A nanobody against an NADH dehydrogenase from Nitrososphaerota

The target was an NADH dehydrogenase sequence, possibly a single domain, from the archaeal group Nitrososphaerota. The site comprised its N-terminal tail, the helix that follows and a nearby strand residue.

Target sequence: MSTKREDILDVAYFIRDELGYDHAESVAGVDYPDSKEIEIVYHLSSYTDEQKESQILSLATRVPREDIPHPGKDRSRTPTLRDVFYSVEFHERECFEMFGVYFEGHPDNRRLLLPEDWADIPPFRKDFKIKGR

Starting nanobody (VHH): QVQLVESGGGLVQPGGSLRLSCAASGSSLSDYHVGWYRQAPGEQRESVASMFTDGSTKYADSVKGRFTISRDNAKNTVALQMNSLKPEDTAVYYCHAAYLNDDDARHYWGQGTQVTVSS

The predicted pose of the binder on its target:
Amino acid sequence: MSTKREDILDVAYFIRDELGYDHAESVAGVDYPDSKEIEIVYHLSSYTDEQKESQILSLATRVPREDIPHPGKDRSRTPTLRDVFYSVEFHERECFEMFGVYFEGHPDNRRLLLPEDWADIPPFRKDFKIKGR
Amino acid sequence: QVQLVESGGGLVQPGGSLRLSCAASGSSLSDYHVGWYRQAPGEQRESVASMFTDGSTKYADSVKGRFTISRDNAKNTVALQMNSLKPEDTAVYYCHAAYLNDDDARHYWGQGTQVTVSS
Repeated sequence: MSTKREDILDVAYFIRDELGYDHAESVAGVDYPDSKEIEIVYHLSSYTDEQKESQILSLATRVPREDIPHPGKDRSRTPTLRDVFYSVEFHERECFEMFGVYFEGHPDNRRLLLPEDWADIPPFRKDFKIKGR
Repeated sequence: QVQLVESGGGLVQPGGSLRLSCAASGSSLSDYHVGWYRQAPGEQRESVASMFTDGSTKYADSVKGRFTISRDNAKNTVALQMNSLKPEDTAVYYCHAAYLNDDDARHYWGQGTQVTVSS
């Protein structure tokens, strides 16, 4: 299911508190260069409701995709879900680093995997090119 | 777009009753999870009562047996019957509606109505 980024925090709280999906298994980024969007997908499960065992709920939002990314300073941003699902902290950092999406309010908005001086296009975007290839 | 407007709040003595109503416009609530939340000064907003699309209900432990949520799809309204009111029920009460399907997740809040339980 998809929602607007301005609604995702409240929708995430509803899914956790009222529907009982209290854990995020993963966070995935999807690059859509043609529509100028990056999609963020949260895969949600329940640790506390045995009736939801093995049930995964997908919650997604889209952010603007900048042709020249300036992560943390451009429109490619969405609220962090770290306070809703504590397990997303590392996964959101990976999305920030690999797609250039900034998670507002995230406790550690810094690169984890890429070299500190990496300034080129985020490596998981579809327009990323390795030189000479 | 759905707009939600609450009514029926006010001042009531302990042990009294109130009925809150939430009128929706812009879309039918029949496919929505609906509910009532409340927020006391200095506290976080909390769920009070919910009615899911399948008609099942959920209540906060503090209101079970005293509060009843209902919906009227023909009038496009949601109601909260509040009986045996206590001072700790004093709060702003908000109507909430959530539309969740395979494609979309949307939610809407009302502006709130004040309930004050005081002798």

Residues are numbered sequentially along each chain, without an antibody numbering scheme. All structures and effects described here were computed, and none has been verified by experiment.

In the starting model, the binder's CDR3 made backbone hydrogen bonds with target Met1 and Ser2. Binder His33, His96, Ala98 and Leu100 gathered around Phe14 on the target helix, while Ser47, Ser50 and Phe52 met target Glu18. Each variant was compared with its parent, the best design up to that point.

1. With A105Y, the binder's engagement with the target was predicted to be impaired. Ala105 in CDR3 had rested against target Met1, with its backbone hydrogen-bonded to Ser2 and Thr3. The tyrosine variant could not be placed reliably on the target. A residue held so close by its main chain probably had little room for an aromatic ring, and alanine was retained.

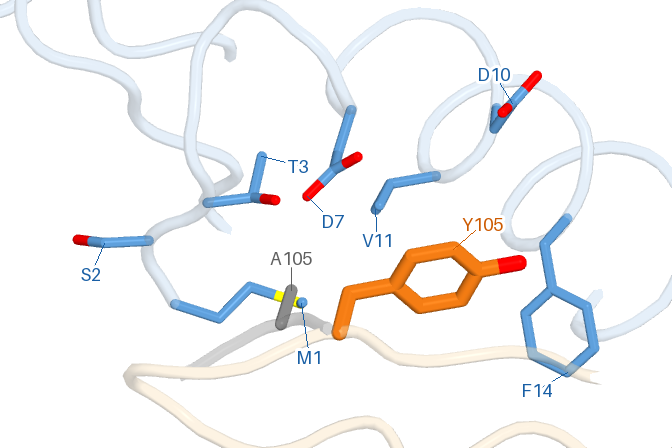
A105Y near target Met1, Ser2, Thr3 and Val11, with the old side chain in gray, the new one in orange and target residues in blue. These views use one predicted model apiece and draw its polar contacts as dashes; the text counts only contacts that most of the models share.

2. When K58P was tried, modelled binding dropped sharply. Lys58 in CDR2 had made a hydrogen bond to the backbone of target Asp17, and the variant had no dependable binding mode. Proline cannot donate such a bond and may also have distorted the binder's own strand. Lysine stayed.

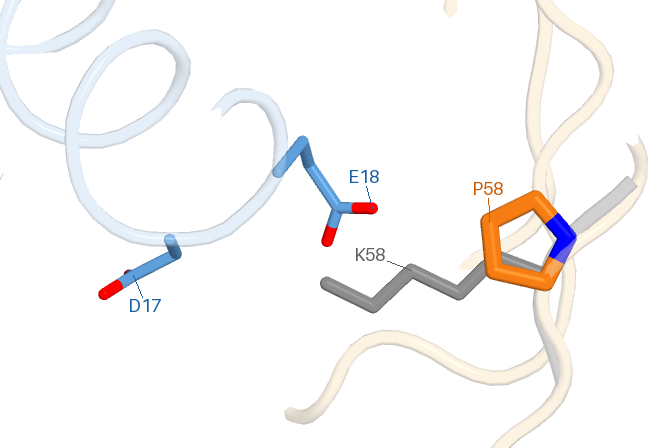
K58P, with the variant laid onto the parent's pose, near target Asp17 and Glu18.

3. Swapping in H107L gave a much stronger predicted binder. His107 in CDR3 had hydrogen-bonded to target Asp7 and lain against Asp7, Asp10 and Val11. Leucine gave up Asp7, kept Asp10 and Val11, and reached Phe14. Elsewhere, binder Ala105 gained contact with Val11, and framework Tyr37 formed a hydrogen bond to Glu18. An aliphatic side chain apparently suited the nonpolar Val11–Phe14 surface and let the binder settle better along the helix. This variant became the parent.

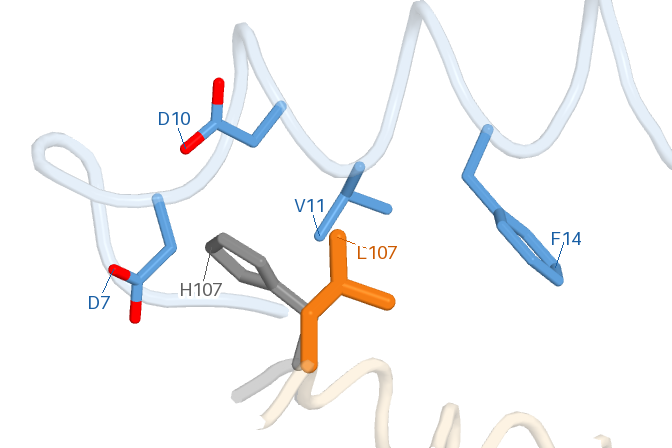
H107L beside target Asp7, Asp10, Val11 and Phe14.

4. Checked in silico, A98Y looked like a major downgrade. Ala98 in CDR3 had sat directly against target Phe14, and with tyrosine there the complex was no longer predicted with confidence. Several binder side chains already surrounded Phe14, so the small alanine was probably leaving it necessary space. The substitution was dropped.

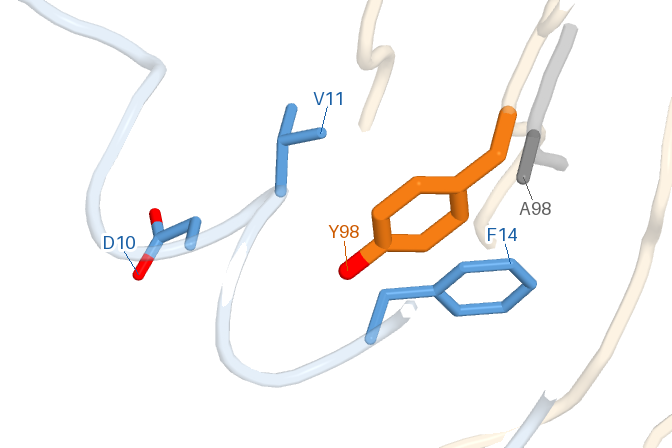
A98Y near target Asp10, Val11 and Phe14.

5. With D103Y, predicted engagement was preserved. Asp103 in CDR3 had made a backbone-to-backbone hydrogen bond with target Ser2, and tyrosine made the same one. That such different side chains fared alike suggested that the main chain did the work here. With nothing gained, the parent was kept.

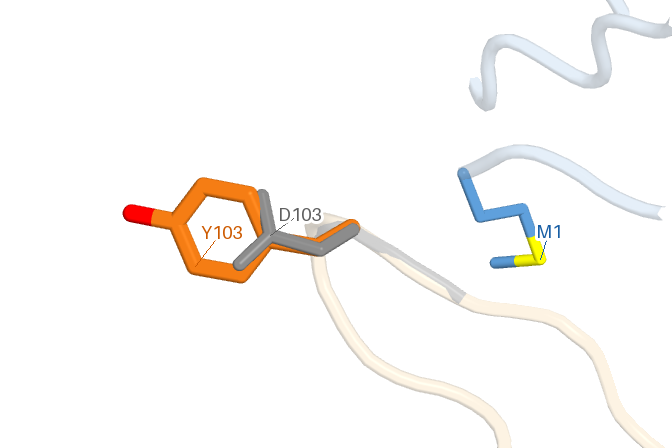
D103Y near target Met1.

6. On trying L100I, modelled binding held steady. Leu100 in CDR3 had nestled against target Met1 and Phe14. Isoleucine kept both and added Leu19, though to no evident benefit. The two isomers seemed to cover this hydrophobic patch about equally well, and leucine remained.

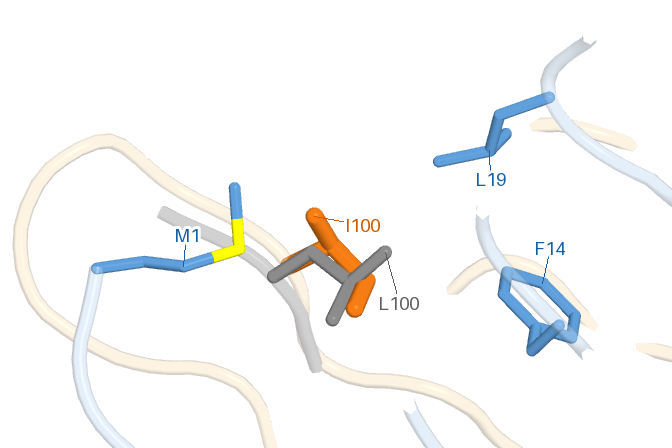
L100I among target Met1, Phe14 and Leu19.

7. Introducing F52W left a far weaker binder in the prediction. Phe52 in CDR2 had lain against target Glu18 and Leu19, whereas tryptophan only grazed them. The larger ring thus made less contact, perhaps because it could not fit the space the phenyl ring had occupied. Phenylalanine was retained.

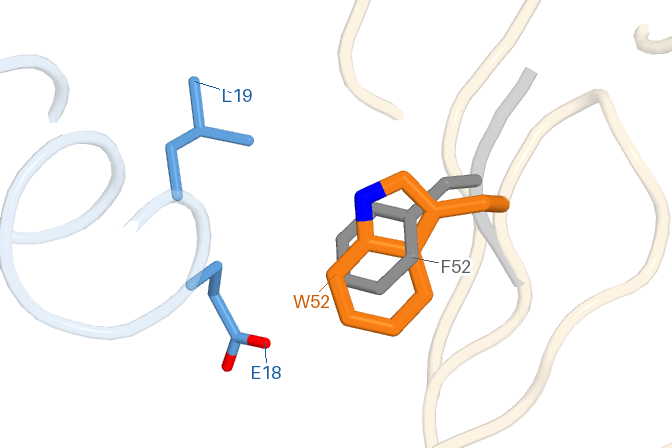
F52W beside target Glu18 and Leu19.

8. By computation, L100N was a large step down. Leucine's contacts with target Met1 and Phe14 gave way to a model with no trustworthy placement of the binder. Asparagine is close to leucine in size, but its amide is costly to bury without hydrogen-bond partners. Since isoleucine had been tolerated, hydrophobicity probably mattered more here than exact shape. The parent stood.

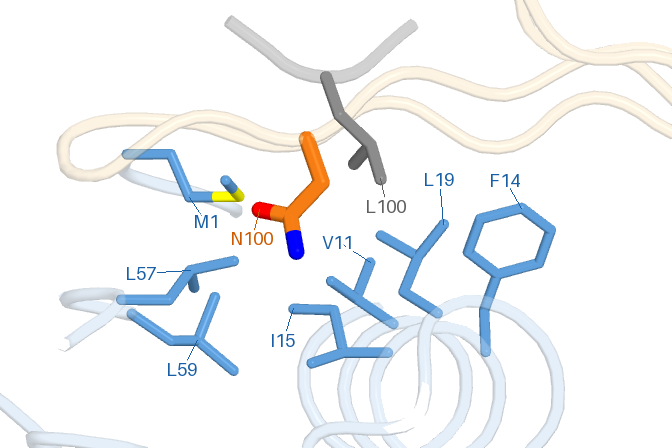
L100N, with the variant laid onto the parent's pose, near target Met1, Phe14, Ile15 and Leu19.

9. Once the binder carried L107S, its expected engagement was impaired. Leucine had covered target Asp10, Val11 and Phe14, while serine merely brushed Asp7, Asp10 and Val11. Binder Trp109 picked up a hydrogen bond to Asp10, but this did not make up the difference. Serine was presumably too short and polar to cover the patch, and leucine stayed.

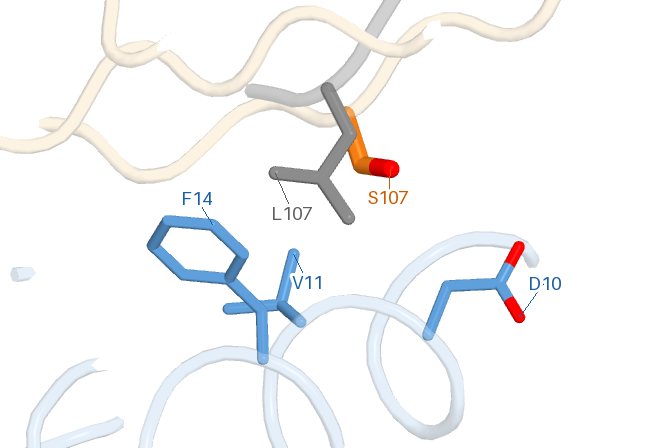
L107S near target Asp10, Val11 and Phe14.

10. When D104Q was tried, predicted binding was essentially unchanged. Aspartate and glutamine at this CDR3 position both had only glancing contact with target Met1 and Ser2. Removing the charge and lengthening the side chain seemed to matter little so far out on the interface. The parent was kept.

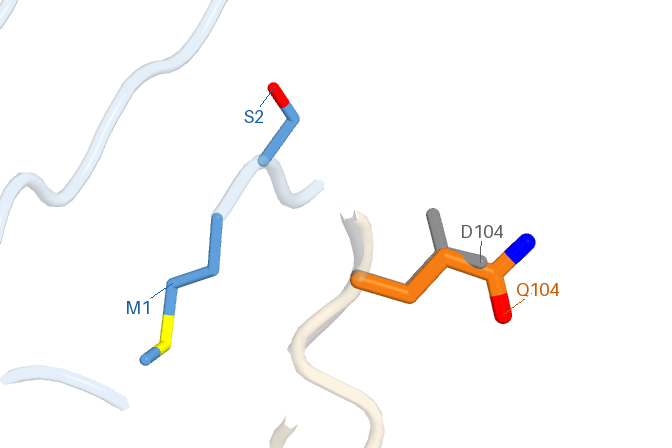
D104Q near target Met1 and Ser2.

11. Swapping in L107F made for a much weaker modelled binder. Phenylalanine contacted the same target residues as leucine, Asp10, Val11 and Phe14, so the local contacts did not explain the loss. However, the hydrogen bond from binder Tyr37 to target Glu18 disappeared. The rigid, bulkier ring may have shifted the binder on the helix, which would mean that hydrophobicity alone was not enough at this position. Leucine was retained.

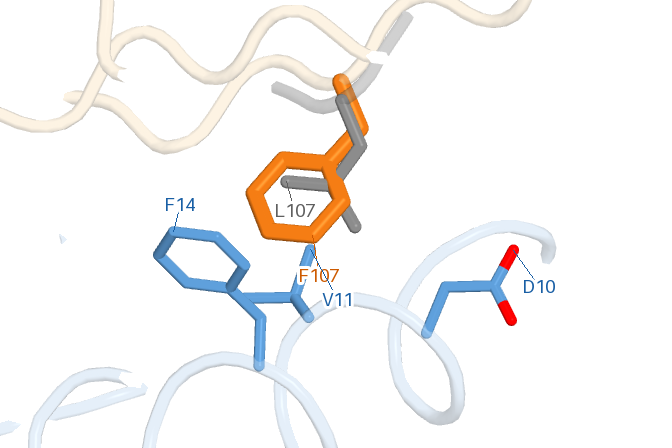
L107F beside target Asp10, Val11 and Phe14.

12. In silico, S50G looked like a downgrade. Ser50 in CDR2 had hydrogen-bonded to target Glu18, and glycine kept no consistent contact with the target. A carboxylate enclosed in an interface needs donors to replace the water it sheds, so removing one was the likely cost. The variant was set aside.

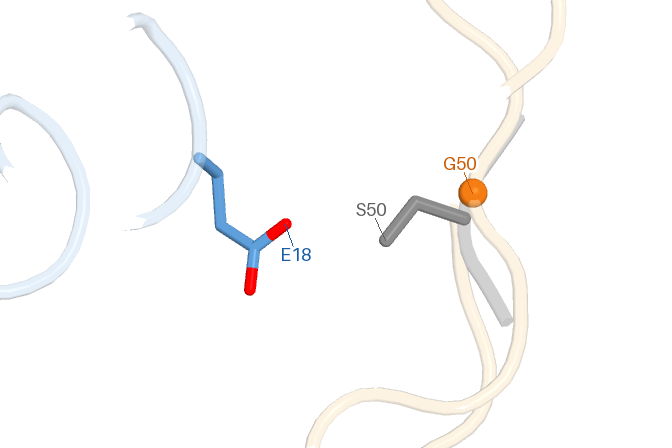
S50G near target Glu18.

13. With N101F, engagement was predicted to weaken. Asn101 in CDR3 had only skimmed target Met1, and phenylalanine found no lasting contact. The neighbouring backbone pairing changed, however: binder Asp102 switched from Met1 to Ser2, and Asp103 lost its bond to Ser2. The substitution probably acted through the loop's conformation, disturbing its register with the target's tail. Asparagine stayed.

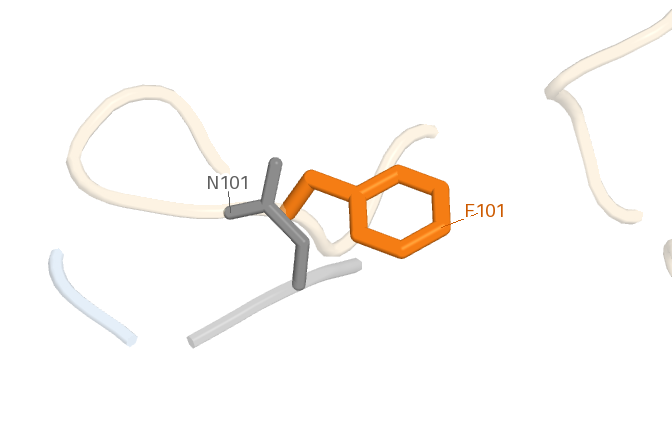
N101F, with no target residue close enough to be drawn.

14. On trying A105L, modelled binding fell steeply. Leucine kept alanine's contacts with target Met1 and Val11 and reached Phe14 and Ile15, but the backbone bonds to Ser2 and Thr3 were lost. So were binder Asp102's bond to Met1, Leu100's contact with Phe14 and Phe52's with Leu19. The larger side chain seemed to gain its own contacts by wedging its neighbours away. Together with A105Y, this argued for a small residue, and alanine was kept.

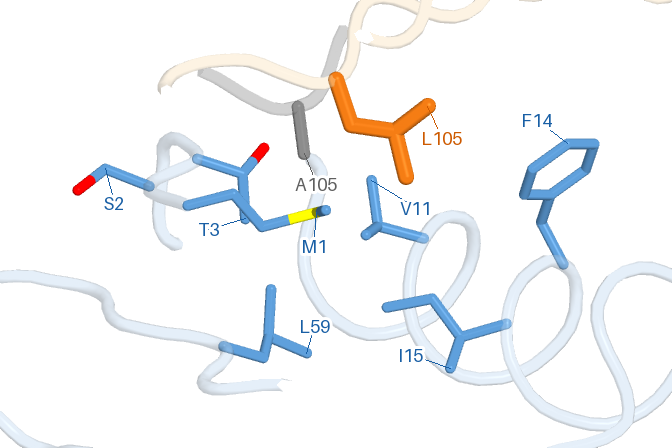
A105L among target Met1, Ser2, Thr3, Val11, Phe14 and Ile15.

15. Introducing D103P gave a weaker predicted binder. The backbone hydrogen bond to target Ser2 vanished, leaving proline in marginal contact with Ser2 and Thr3. Binder Asp102 traded its backbone pairing with Met1 for a bond to the Ser2 backbone, and Asp104 came close to the like-charged target Asp7. Proline lacks an amide hydrogen and restricts the main chain, which plausibly explained why it did harm where tyrosine had not. The parent was unchanged.

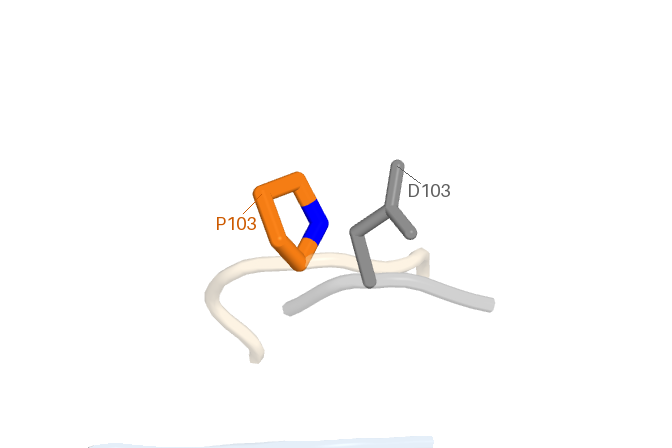
D103P, with the parent laid onto the variant's pose and no target residue close enough to be drawn.

16. Checked computationally, H33V came out as a downgrade. Histidine and valine at this CDR1 position both touched target Phe14, so the contacts offered no clear explanation. The flat imidazole may simply have complemented the phenyl ring better than a short, branched side chain did. Histidine was retained.

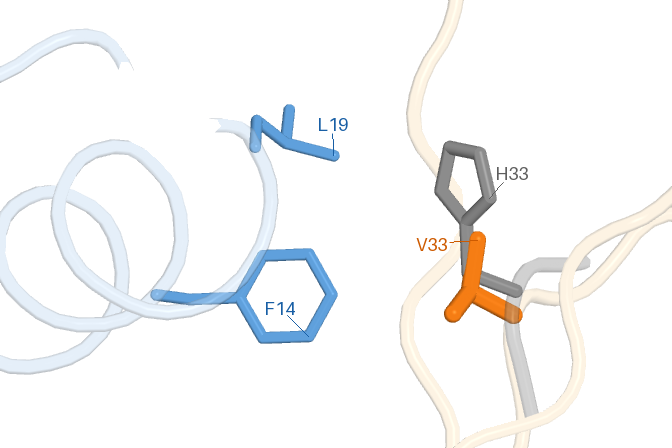
H33V near target Phe14 and Leu19.

17. With S50H, the binder's engagement was predicted to be enhanced. Histidine kept the hydrogen bond that serine had made to target Glu18 and also laid its ring against that residue. Binder Lys58 gained a salt bridge to Glu18 as well. Glycine, serine and histidine thus formed a consistent series, in which a hydrogen bond appeared to help and closer enclosure of the glutamate to help further. The substitution was carried forward.

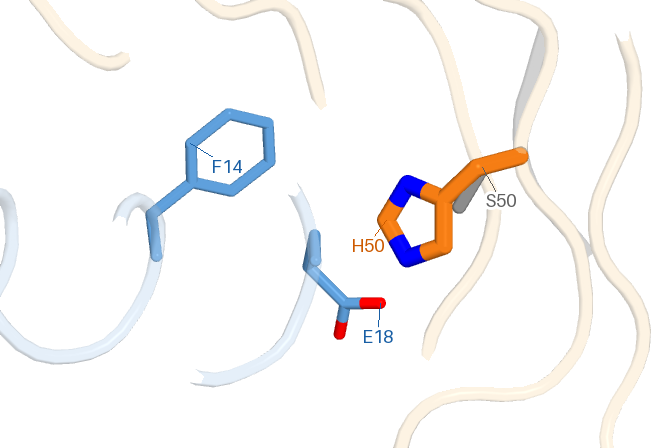
S50H near target Phe14 and Glu18.

The best design overall was H107L/S50H. It was predicted to bind far better than the starting nanobody, although its modelled interface was only moderately confident.

Final sequence: QVQLVESGGGLVQPGGSLRLSCAASGSSLSDYHVGWYRQAPGEQRESVAHMFTDGSTKYADSVKGRFTISRDNAKNTVALQMNSLKPEDTAVYYCHAAYLNDDDARLYWGQGTQVTVSS

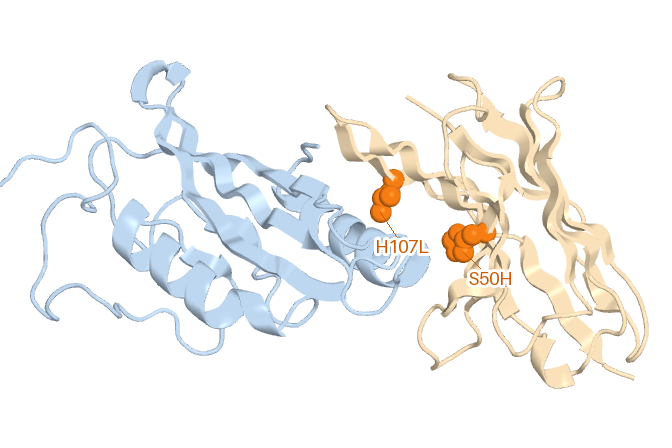
The final complex, with the target in pale blue, the binder in pale orange and the side chains changed by H107L/S50H as orange spheres.

The predictions favored a binder that satisfied three parts of this target together. The first was the nonpolar surface around target Phe14 and Val11. It was best served by leucine at binder position 107, leucine or isoleucine at 100, a small alanine at 98 and 105, and histidine at 33, with His96 also in contact. The second was target Glu18, which favored polar partners: Tyr37, Ser47 and His50 for hydrogen bonds and Lys58 for a salt bridge, with Phe52 covering Glu18 and Leu19. The third was the target's N-terminal tail, held by the backbone of binder residues 102, 103 and 105. There the loop's conformation seemed to count for more than side-chain identity at 103 or 104.

The predictions disfavored added bulk at binder positions 52, 98 and 105, phenylalanine at 101 or 107, and small polar residues at 100 or 107. They also went against proline at 58 or 103, valine at 33 and glycine at 50. Across the run, a new contact tended to pay off only when the backbone pairing with the tail and the bonds around Glu18 survived it.